Antibody side-chain swaps against an RRM domain-containing protein from Pseudomonadota

Target sequence: MLNRLAKLNSEDEIKQLIHQTLSTFGGVESIHIFQPTSDNPQRIALATMSNMEQASQVSNSLGLRAFGHKSLIIPLLRPDI

Starting antibody Fv: VH: QVQLQESGAEVMKPGASVKISCKATGYTLTDYFMEWMKQRPGGGLEYIGEISARFDTEYYNEKFKGKATFTADTSSNTAYMQLSSLTSEDSAVYYCARSLESIDYWGQGTTLTVSS VL: DIELTQSPATLSVTPGDSVSLSCRASQSVQKYLHWYQQKSHEPPRLLIKYASTLESGIPSRFSGSGSGTDFTLSINSVETEDFGMYFCGQDLGDPLTFGGGTKLEIK

Predicted complex (target, then binder):
């Protein structure tokens, strides 16, 4: 998933790929894309699953960092200038 | 049930081009990536690249840039790989395979023989 | 490229034996390591995804373990239909790469 996200040009395409991939684990409640800031130079997506078990399965299977109980942090780009 | 049906075996002369087809049934081609692999005698698998008909994106392994070209026809639910300027090094079995979170279904393979 | 090294190259066993196959990566692939089986005259099929998750329809005698660089496929009580080639593959980095394979053959 991560290597493919780096090849996409639009936020709609990025959200679609994330939704398709995570839907194999369960319901996807929301996907929000966050722009880089001075303190957090990497663009990320925050994906929220329908329940904690599904989020745990995604985190374990895809190696994504958890955020809270139902959400996952997905790096979109390396912080390059 | 998901199935990938590749085109039949090909015997080609050096310098020619060949187009291998991969017809998907049991799912919509635009919902997944299509991967392409090469397997030479002795069993080694090489990754050629991938295409997404949904995103209009192609990735080629550097080793196969200029050798392989991917296309897709969504109306026939079929992906294609063209191999150009054939040499004996291109003699192998070629697989298409579908992927999203993982590579889960493989085609039957297309045997290509390049000989004079 | 991320190199995957499989060992042993050949493993000769009697049906009913339990076996383990090794796959080692030249750098961490996290859990992005998958196992495939290729029987004679058949295409590869997915057995294990993400190092340890059994693919639907695969018998429970197959299991996978590991993360990072060192991975193992285990087969409890090998059956006659299990003989063939086994490959590991990684999809963390581009290009995707495969191990050289382990041939499981009858003793």
């Amino acid at each position: 998933m991560l290597n493919r996200l780096a090849k996409l040009n639009s936020e709609d395409e990025i959200k679609q790929l994330i939704h398709q991939t995570l839907s194999t684990f369960g319901g996807v409640e929301s996907i929000h894309i966050f722009q880089p800031t001075s303190d957090n130079p990497q663009r990320i997506a925050l994906a929220t699953m329908s329940n904690m078990e599904q989020a745990s399965q995604v985190s374990n299977s895809l190696g994504l960092r958890a955020f809270g109980h139902k959400s996952l942090i997905i790096p979109l780009l390396r912080p390059d200038i | 049930q998901v199935q990938l049906q590749e085109s039949g075996a090909e015997v080609m002369k050096p310098g020619a081009s060949v187009k291998i087809s991969c017809k998907a049934t049991g799912y919509t081609l635009t919902d997944y990536f299509m991967e392409w692999m090469k397997q030479r005698p002795g069993g080694g698998l090489e990754y050629i690249g991938e295409i997404s008909a949904r995103f209009d994106t192609e990735y080629y392994n550097e080793k196969f840039k200029g050798k392989a070209t991917f296309t897709a026809d969504t109306s026939s639910n079929t992906a294609y790989m063209q191999l150009s300027s054939l040499t004996s090094e291109d003699s192998a079995v070629y697989y298409c395979a579908r992927s999203l979170e993982s590579i889960d279904y493989w085609g039957q393979g297309t045997t290509l023989t390049v000989s004079s | 490229d991320i190199e995957l090294t499989q060992s042993p190259a050949t493993l000769s066993v009697t049906p009913g034996d339990s076996v383990s196959l090794s796959c080692r990566a030249s750098q961490s692939v996290q859990k992005y390591l998958h196992w495939y089986q290729q029987k004679s005259h058949e295409p590869p099929r997915l057995l294990i995804k993400y190092a340890s998750t059994l693919e639907s329809g695969i018998p429970s005698r197959f299991s996978g373990s590991g993360s990072g660089t060192d991975f193992t496929l285990s087969i409890n009580s090998v059956e006659t239909e299990d003989f063939g080639m086994y490959f590991c593959g990684q999809d963390l980095g581009d290009p995707l790469t495969f191990g050289g394979g382990t041939k499981l053959e009858i003793k």

The site on the target is mostly helical. It takes in L2, N3, R4 and K7 near the N-terminus, the loop residue L8, a helical run of E13, Q16, L17, Q20, T21 and T24, and a patch around N60, S61 and L62. Residues are numbered sequentially along each chain shown, so antibody positions do not follow a standard antibody scheme. Every structure and effect described here is computed, drawn from a model's assessment of the interface it predicts, and none is measured.

In the starting design, the heavy chain surrounds the positively charged target residues R4 and K7 and extends along the helix from E13 to T24. The light chain meets target N3 and K7 through CDR-L3, and target S61 and L62 through its other loops. Each mutant carries one swap and is compared with the parent sequence, meaning the best design up to that point.

The first mutant is heavy-chain L100A, in CDR-H3. The leucine rests against target Q20 and T21, while its backbone forms a hydrogen bond with target R4. Predicted binding is weaker with alanine, and the swap is dropped. The model cannot place this mutant on the target with confidence, so its contacts are unknown. Alanine can still offer the same backbone bond, which suggests that the loss lies in the side chain: a methyl group is probably too short to reach the helix.

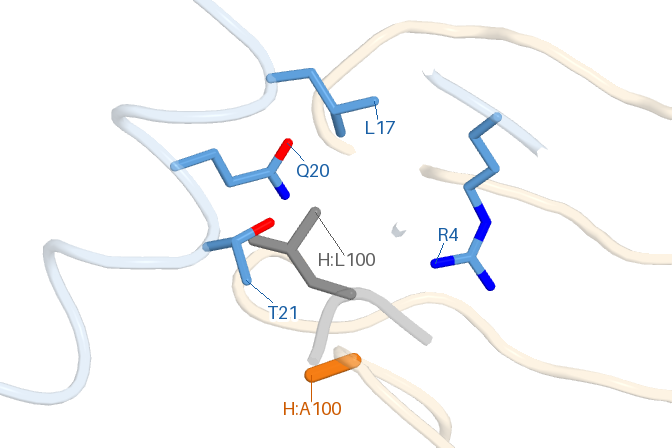
Heavy-chain L100A beside target R4, L17, Q20 and T21, with the old side chain in gray, the new one in orange and the target's residues in blue. Here and below, any dashes link polar atoms that lie close in one sampled model; the text follows the consensus of the predictions, so the two can differ.

Heavy-chain L100W puts a large aromatic ring in place of the same leucine that lies on target Q20 and T21. This mutant underperforms in silico, and leucine stays. Again no reliable bound arrangement emerges. Tryptophan is hydrophobic but also broad and rigid, and it may not fit where a compact, branched side chain does. Together with the alanine result, this points to a space with a preferred size.

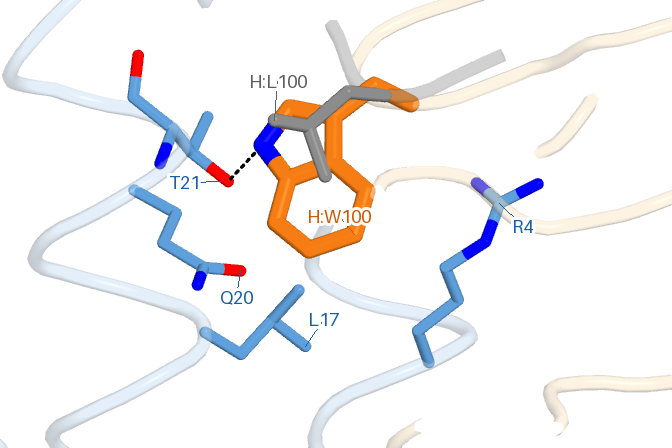
Heavy-chain L100W, shown with target R4, L17, Q20 and T21.

In CDR-L2, light-chain Y50I replaces a tyrosine that lies against target S61 and L62. The swap is disfavored by the calculation and is not kept. How the mutant would sit on the target is uncertain. One plausible reading is that the flat tyrosine ring covers this patch in a way that the shorter, beta-branched isoleucine cannot, even though isoleucine is a reasonable chemical partner for a leucine.

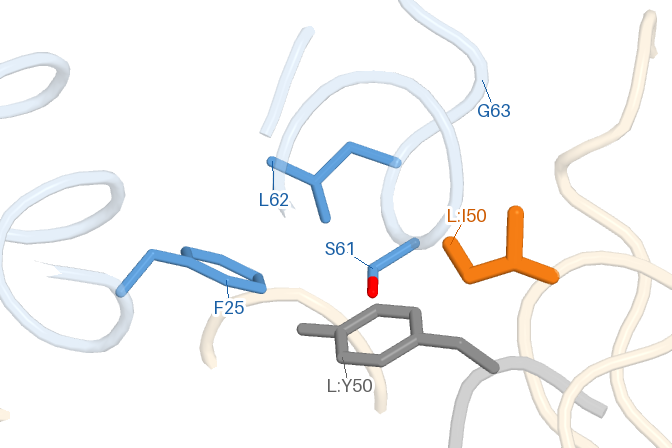
Light-chain Y50I near target F25, S61, L62 and G63.

Heavy-chain E50T changes a CDR-H2 glutamate that forms salt bridges with target R4 and K7. The modelled interface deteriorates, so the parent sequence keeps its glutamate. The prediction yields no trustworthy geometry for the mutant. Threonine is neutral and shorter, and it likely leaves these basic side chains without a nearby countercharge they had before.

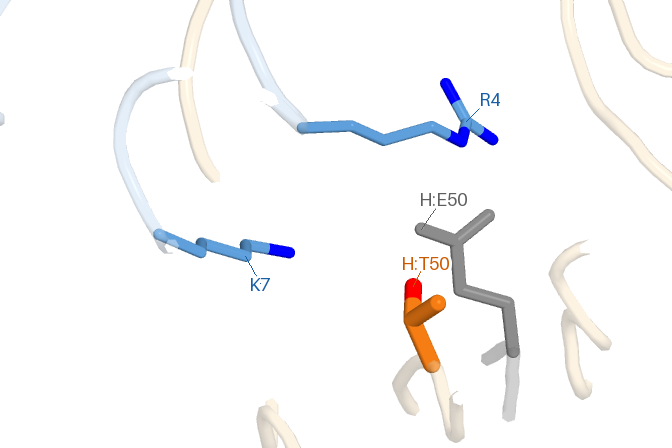
Heavy-chain E50T with target R4 and K7.

Heavy-chain L100S brings a small polar residue to the CDR-H3 position where leucine touches target Q20 and T21 and bonds to target R4 through its backbone. Serine is predicted to diminish binding and is set aside. The model does not settle on a binding mode. A hydroxyl could in principle pair with glutamine or threonine, but the results with alanine, tryptophan and serine together suggest that this spot calls for a medium-sized nonpolar side chain.

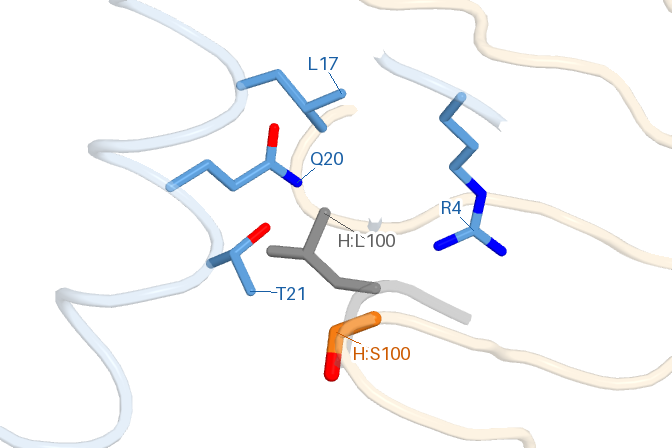
Heavy-chain L100S alongside target R4, L17, Q20 and T21.

Light-chain G93D adds an acidic side chain in CDR-L3, at a glycine that has no consistent contact with the target. The mutant outperforms the parent sequence in silico and takes its place. The aspartate makes no consistent contact either, so the contacts do not explain the gain. It might restrict a flexible loop next to light-chain D94, or add negative charge near a basic part of the target, but both ideas are conjecture.

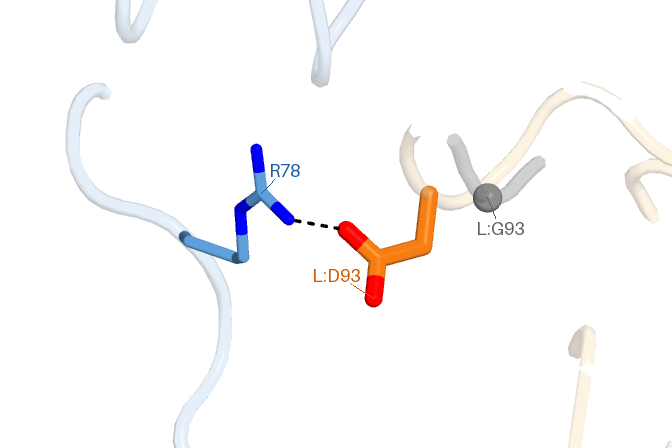
Light-chain G93D, drawn with target R78.

Heavy-chain F33W enlarges a CDR-H1 ring that sits against target R4 and L17. Here the modelled interface improves, and the tryptophan joins light-chain D93 in the parent sequence. The new ring keeps the contact with target R4 and meets K7 instead of L17, while heavy-chain E50 no longer packs closely against R4. Arginine and lysine have long aliphatic stems and positive tips, both of which suit the broad, electron-rich face of an indole. That match is a likely source of the gain.

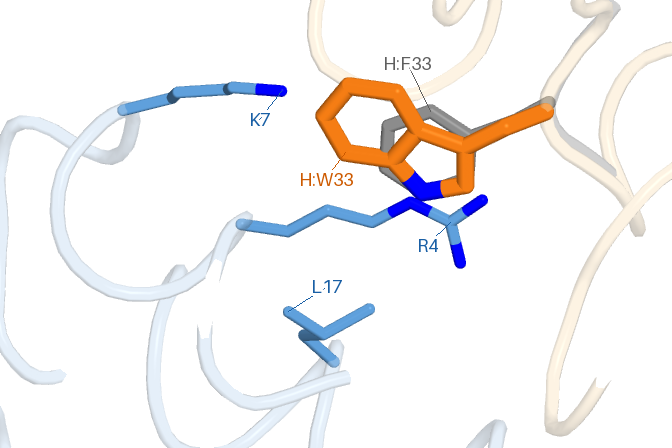
Heavy-chain F33W among target R4, K7 and L17.

Light-chain T53S removes a methyl group from a CDR-L2 threonine that only grazes target N60 and S61. Predicted binding is essentially unchanged, and threonine is retained. The serine brushes target S61 alone, and light-chain Y32 picks up a packing contact with target L62. This position lies at the rim of the interface, where the methyl group seems to contribute little.

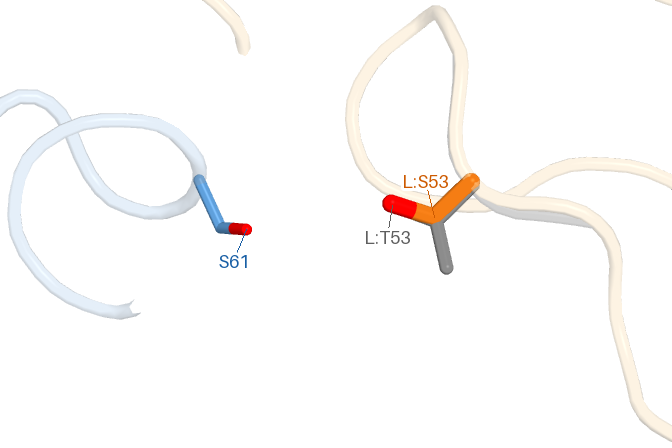
Light-chain T53S by target S61, with the old binder laid onto the new pose.

Heavy-chain F55W alters a CDR-H2 phenylalanine that nestles among target L8, E13, Q16 and L17. The calculation strongly disfavors this mutant, and it is discarded. Tryptophan touches the same target residues, and light-chain K31 gains a contact with target G63, so no lost contact accounts for the drop. The wider, fused ring may sit awkwardly in a hollow that suits a single ring. The same chemical swap can evidently have opposite effects at heavy-chain positions 33 and 55.

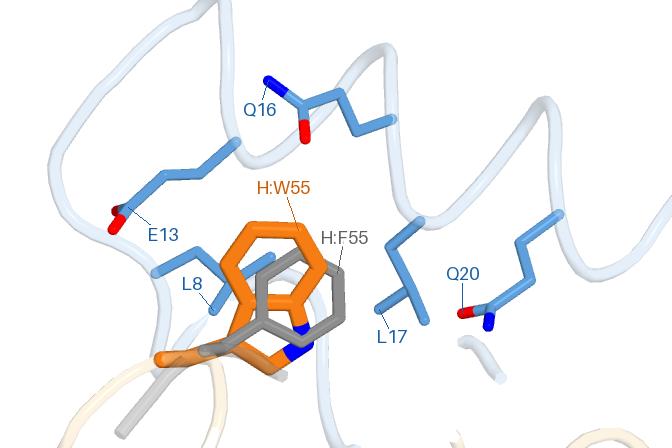
Heavy-chain F55W with target L8, E13, Q16, L17 and Q20.

Light-chain D94G concerns a CDR-L3 aspartate that lies against target N3, hydrogen bonds to it and forms a salt bridge with target K7. Predicted binding is much weaker, and the aspartate stays. Glycine keeps only a glancing contact with target N3, and both the hydrogen bond and the salt bridge disappear. Those losses probably explain the result, although glycine may also loosen the loop.

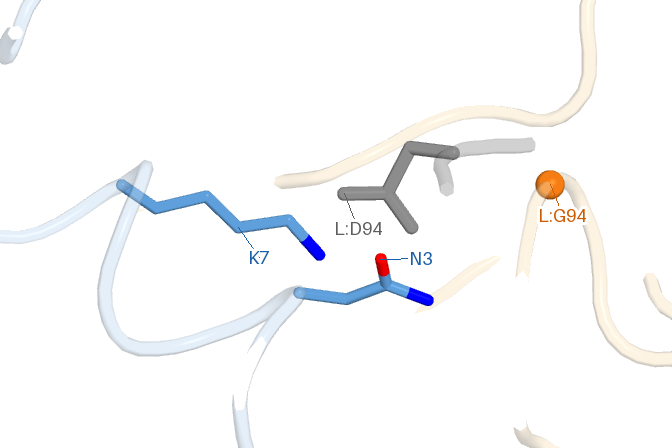
Light-chain D94G next to target N3 and K7.

Heavy-chain S99Q lengthens a CDR-H3 side chain that hydrogen bonds to target R4. The swap is predicted to boost binding and is carried forward with heavy-chain W33 and light-chain D93. Glutamine packs against target R4 in place of the hydrogen bond. Heavy-chain E35 and E50 both lose their salt bridges to that arginine, and E50 returns to packing against it. The gain despite these losses suggests that a close fit around target R4 can be worth more than the polar bonds it displaces.

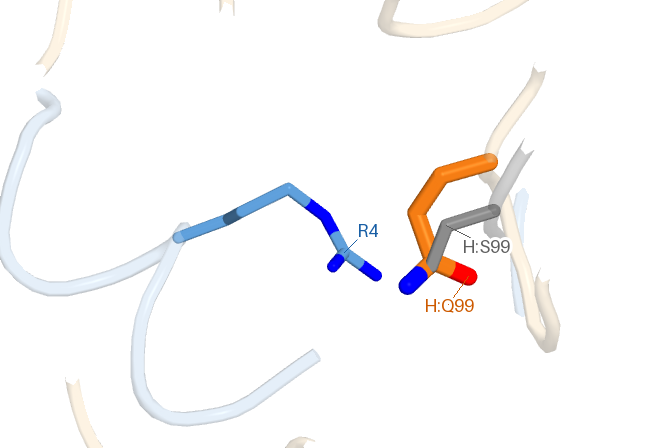
Heavy-chain S99Q against target R4.

Heavy-chain W33F restores the starting residue in CDR-H1, where tryptophan covers target R4 and K7, now with heavy-chain Q99 present. The mutant underperforms by a wide margin in silico, so tryptophan remains. Phenylalanine goes back to touching target R4 and L17 and gives up K7. The comparison has now been made in both directions and in different backgrounds, which strengthens the inference that the larger ring helps by spanning the basic pair.

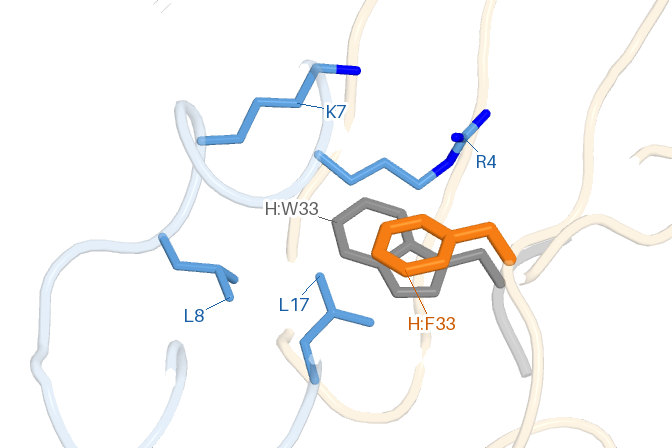
Heavy-chain W33F, shown with target R4, K7, L8 and L17.

Heavy-chain Q99L exchanges the CDR-H3 glutamine that presses on target R4 for a nonpolar residue of similar bulk. The calculation rates the two about equally, and the parent sequence keeps glutamine. Leucine packs against target R4 as well. Since it has no side-chain group that can hydrogen bond, the advantage of glutamine over serine probably comes from filling space rather than from the amide.

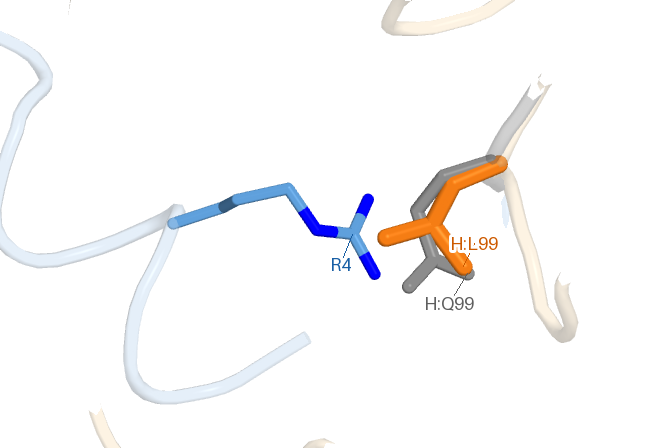
Heavy-chain Q99L beside target R4.

Heavy-chain F55Y adds a hydroxyl to the CDR-H2 ring lodged among target L8, E13, Q16 and L17. The modelled interface holds about level, and the swap is not adopted. Tyrosine preserves those contacts and adds hydrogen bonds to target Q20 and the backbone of target L17, while heavy-chain W33 gains a contact with target L8. The new bonds may only repay the cost of removing water from the hydroxyl. With tyrosine tolerated and tryptophan not, ring shape appears to matter more here than added polar bonds.

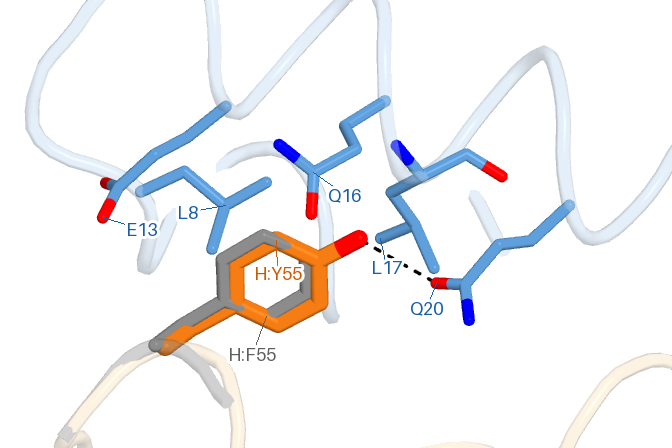
Heavy-chain F55Y among target L8, E13, Q16, L17 and Q20.

In CDR-L1, light-chain K31R replaces a lysine that hydrogen bonds to the backbone of target N60. There is no appreciable change in predicted binding, and lysine is kept. Arginine makes the same bond. Both side chains are long, positively charged donors, and the backbone carbonyl seems to accept either.

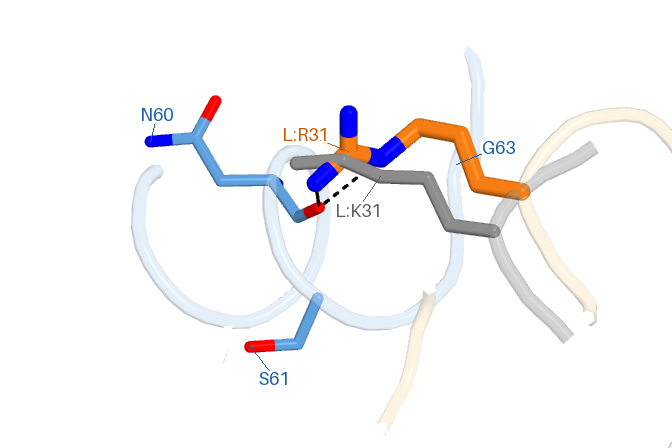
Light-chain K31R near target N60, S61 and G63.

Heavy-chain W33I places an aliphatic residue at the CDR-H1 position where the indole lies on target R4 and K7. Isoleucine is predicted to diminish binding sharply and is rejected. The model finds no dependable placement for this mutant. Isoleucine is smaller and has no aromatic face to offer a positive charge. As phenylalanine also falls short of tryptophan, the position seems to need a broad ring, and hydrophobic character alone is not enough.

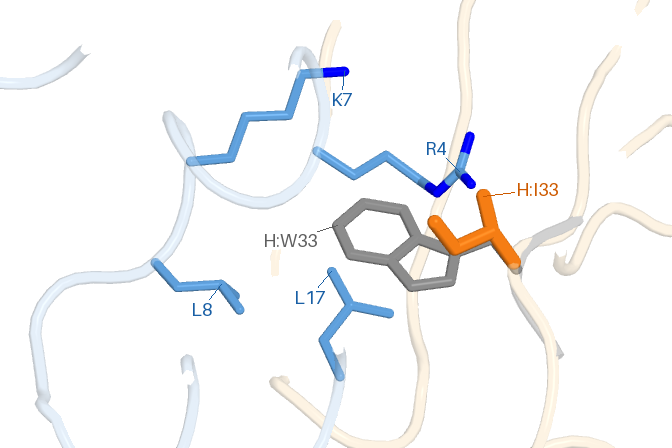
Heavy-chain W33I with target R4, K7, L8 and L17, the variant laid onto the earlier design's pose.

The best design overall combines heavy-chain F33W and S99Q with light-chain G93D. Its predicted binding is much stronger than that of the starting design, though the modelled interface is only moderately confident.

Final antibody Fv: VH: QVQLQESGAEVMKPGASVKISCKATGYTLTDYWMEWMKQRPGGGLEYIGEISARFDTEYYNEKFKGKATFTADTSSNTAYMQLSSLTSEDSAVYYCARQLESIDYWGQGTTLTVSS VL: DIELTQSPATLSVTPGDSVSLSCRASQSVQKYLHWYQQKSHEPPRLLIKYASTLESGIPSRFSGSGSGTDFTLSINSVETEDFGMYFCGQDLDDPLTFGGGTKLEIK

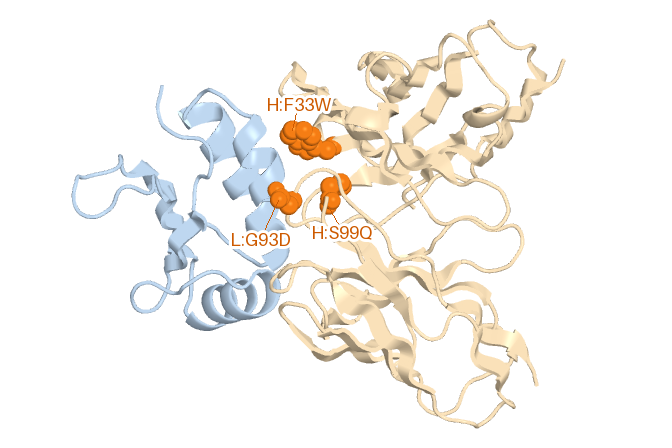
The whole final complex, with the target in pale blue, the binder in pale orange and the side chains that differ from the start as orange spheres.

The predictions favor a binder that encloses target R4 and K7 with both packing and negative charge. That means tryptophan at heavy-chain 33, a medium-sized residue such as glutamine or leucine at heavy-chain 99, and acidic side chains at heavy-chain 50 and light-chain 94, which both pair with target K7 in the final model. Aspartate is also preferred to glycine at light-chain 93, for reasons that remain unclear. Along the target helix, the calculation favors phenylalanine or tyrosine at heavy-chain 55 and leucine at heavy-chain 100, and over target S61 and L62 it favors tyrosine at light-chain 50. Light-chain 31 and 53 tolerate the conservative swaps tried.

On the same predicted evidence, the things to avoid are removing the acids that face target K7, shrinking the ring at heavy-chain 33, trading the ring at light-chain 50 for isoleucine, putting a small residue at heavy-chain 100, and placing tryptophan at heavy-chain 55 or 100. Extra hydrogen bonds do not reliably improve the modelled interface, and matching each side chain to the shape and charge of its site appears to count for more.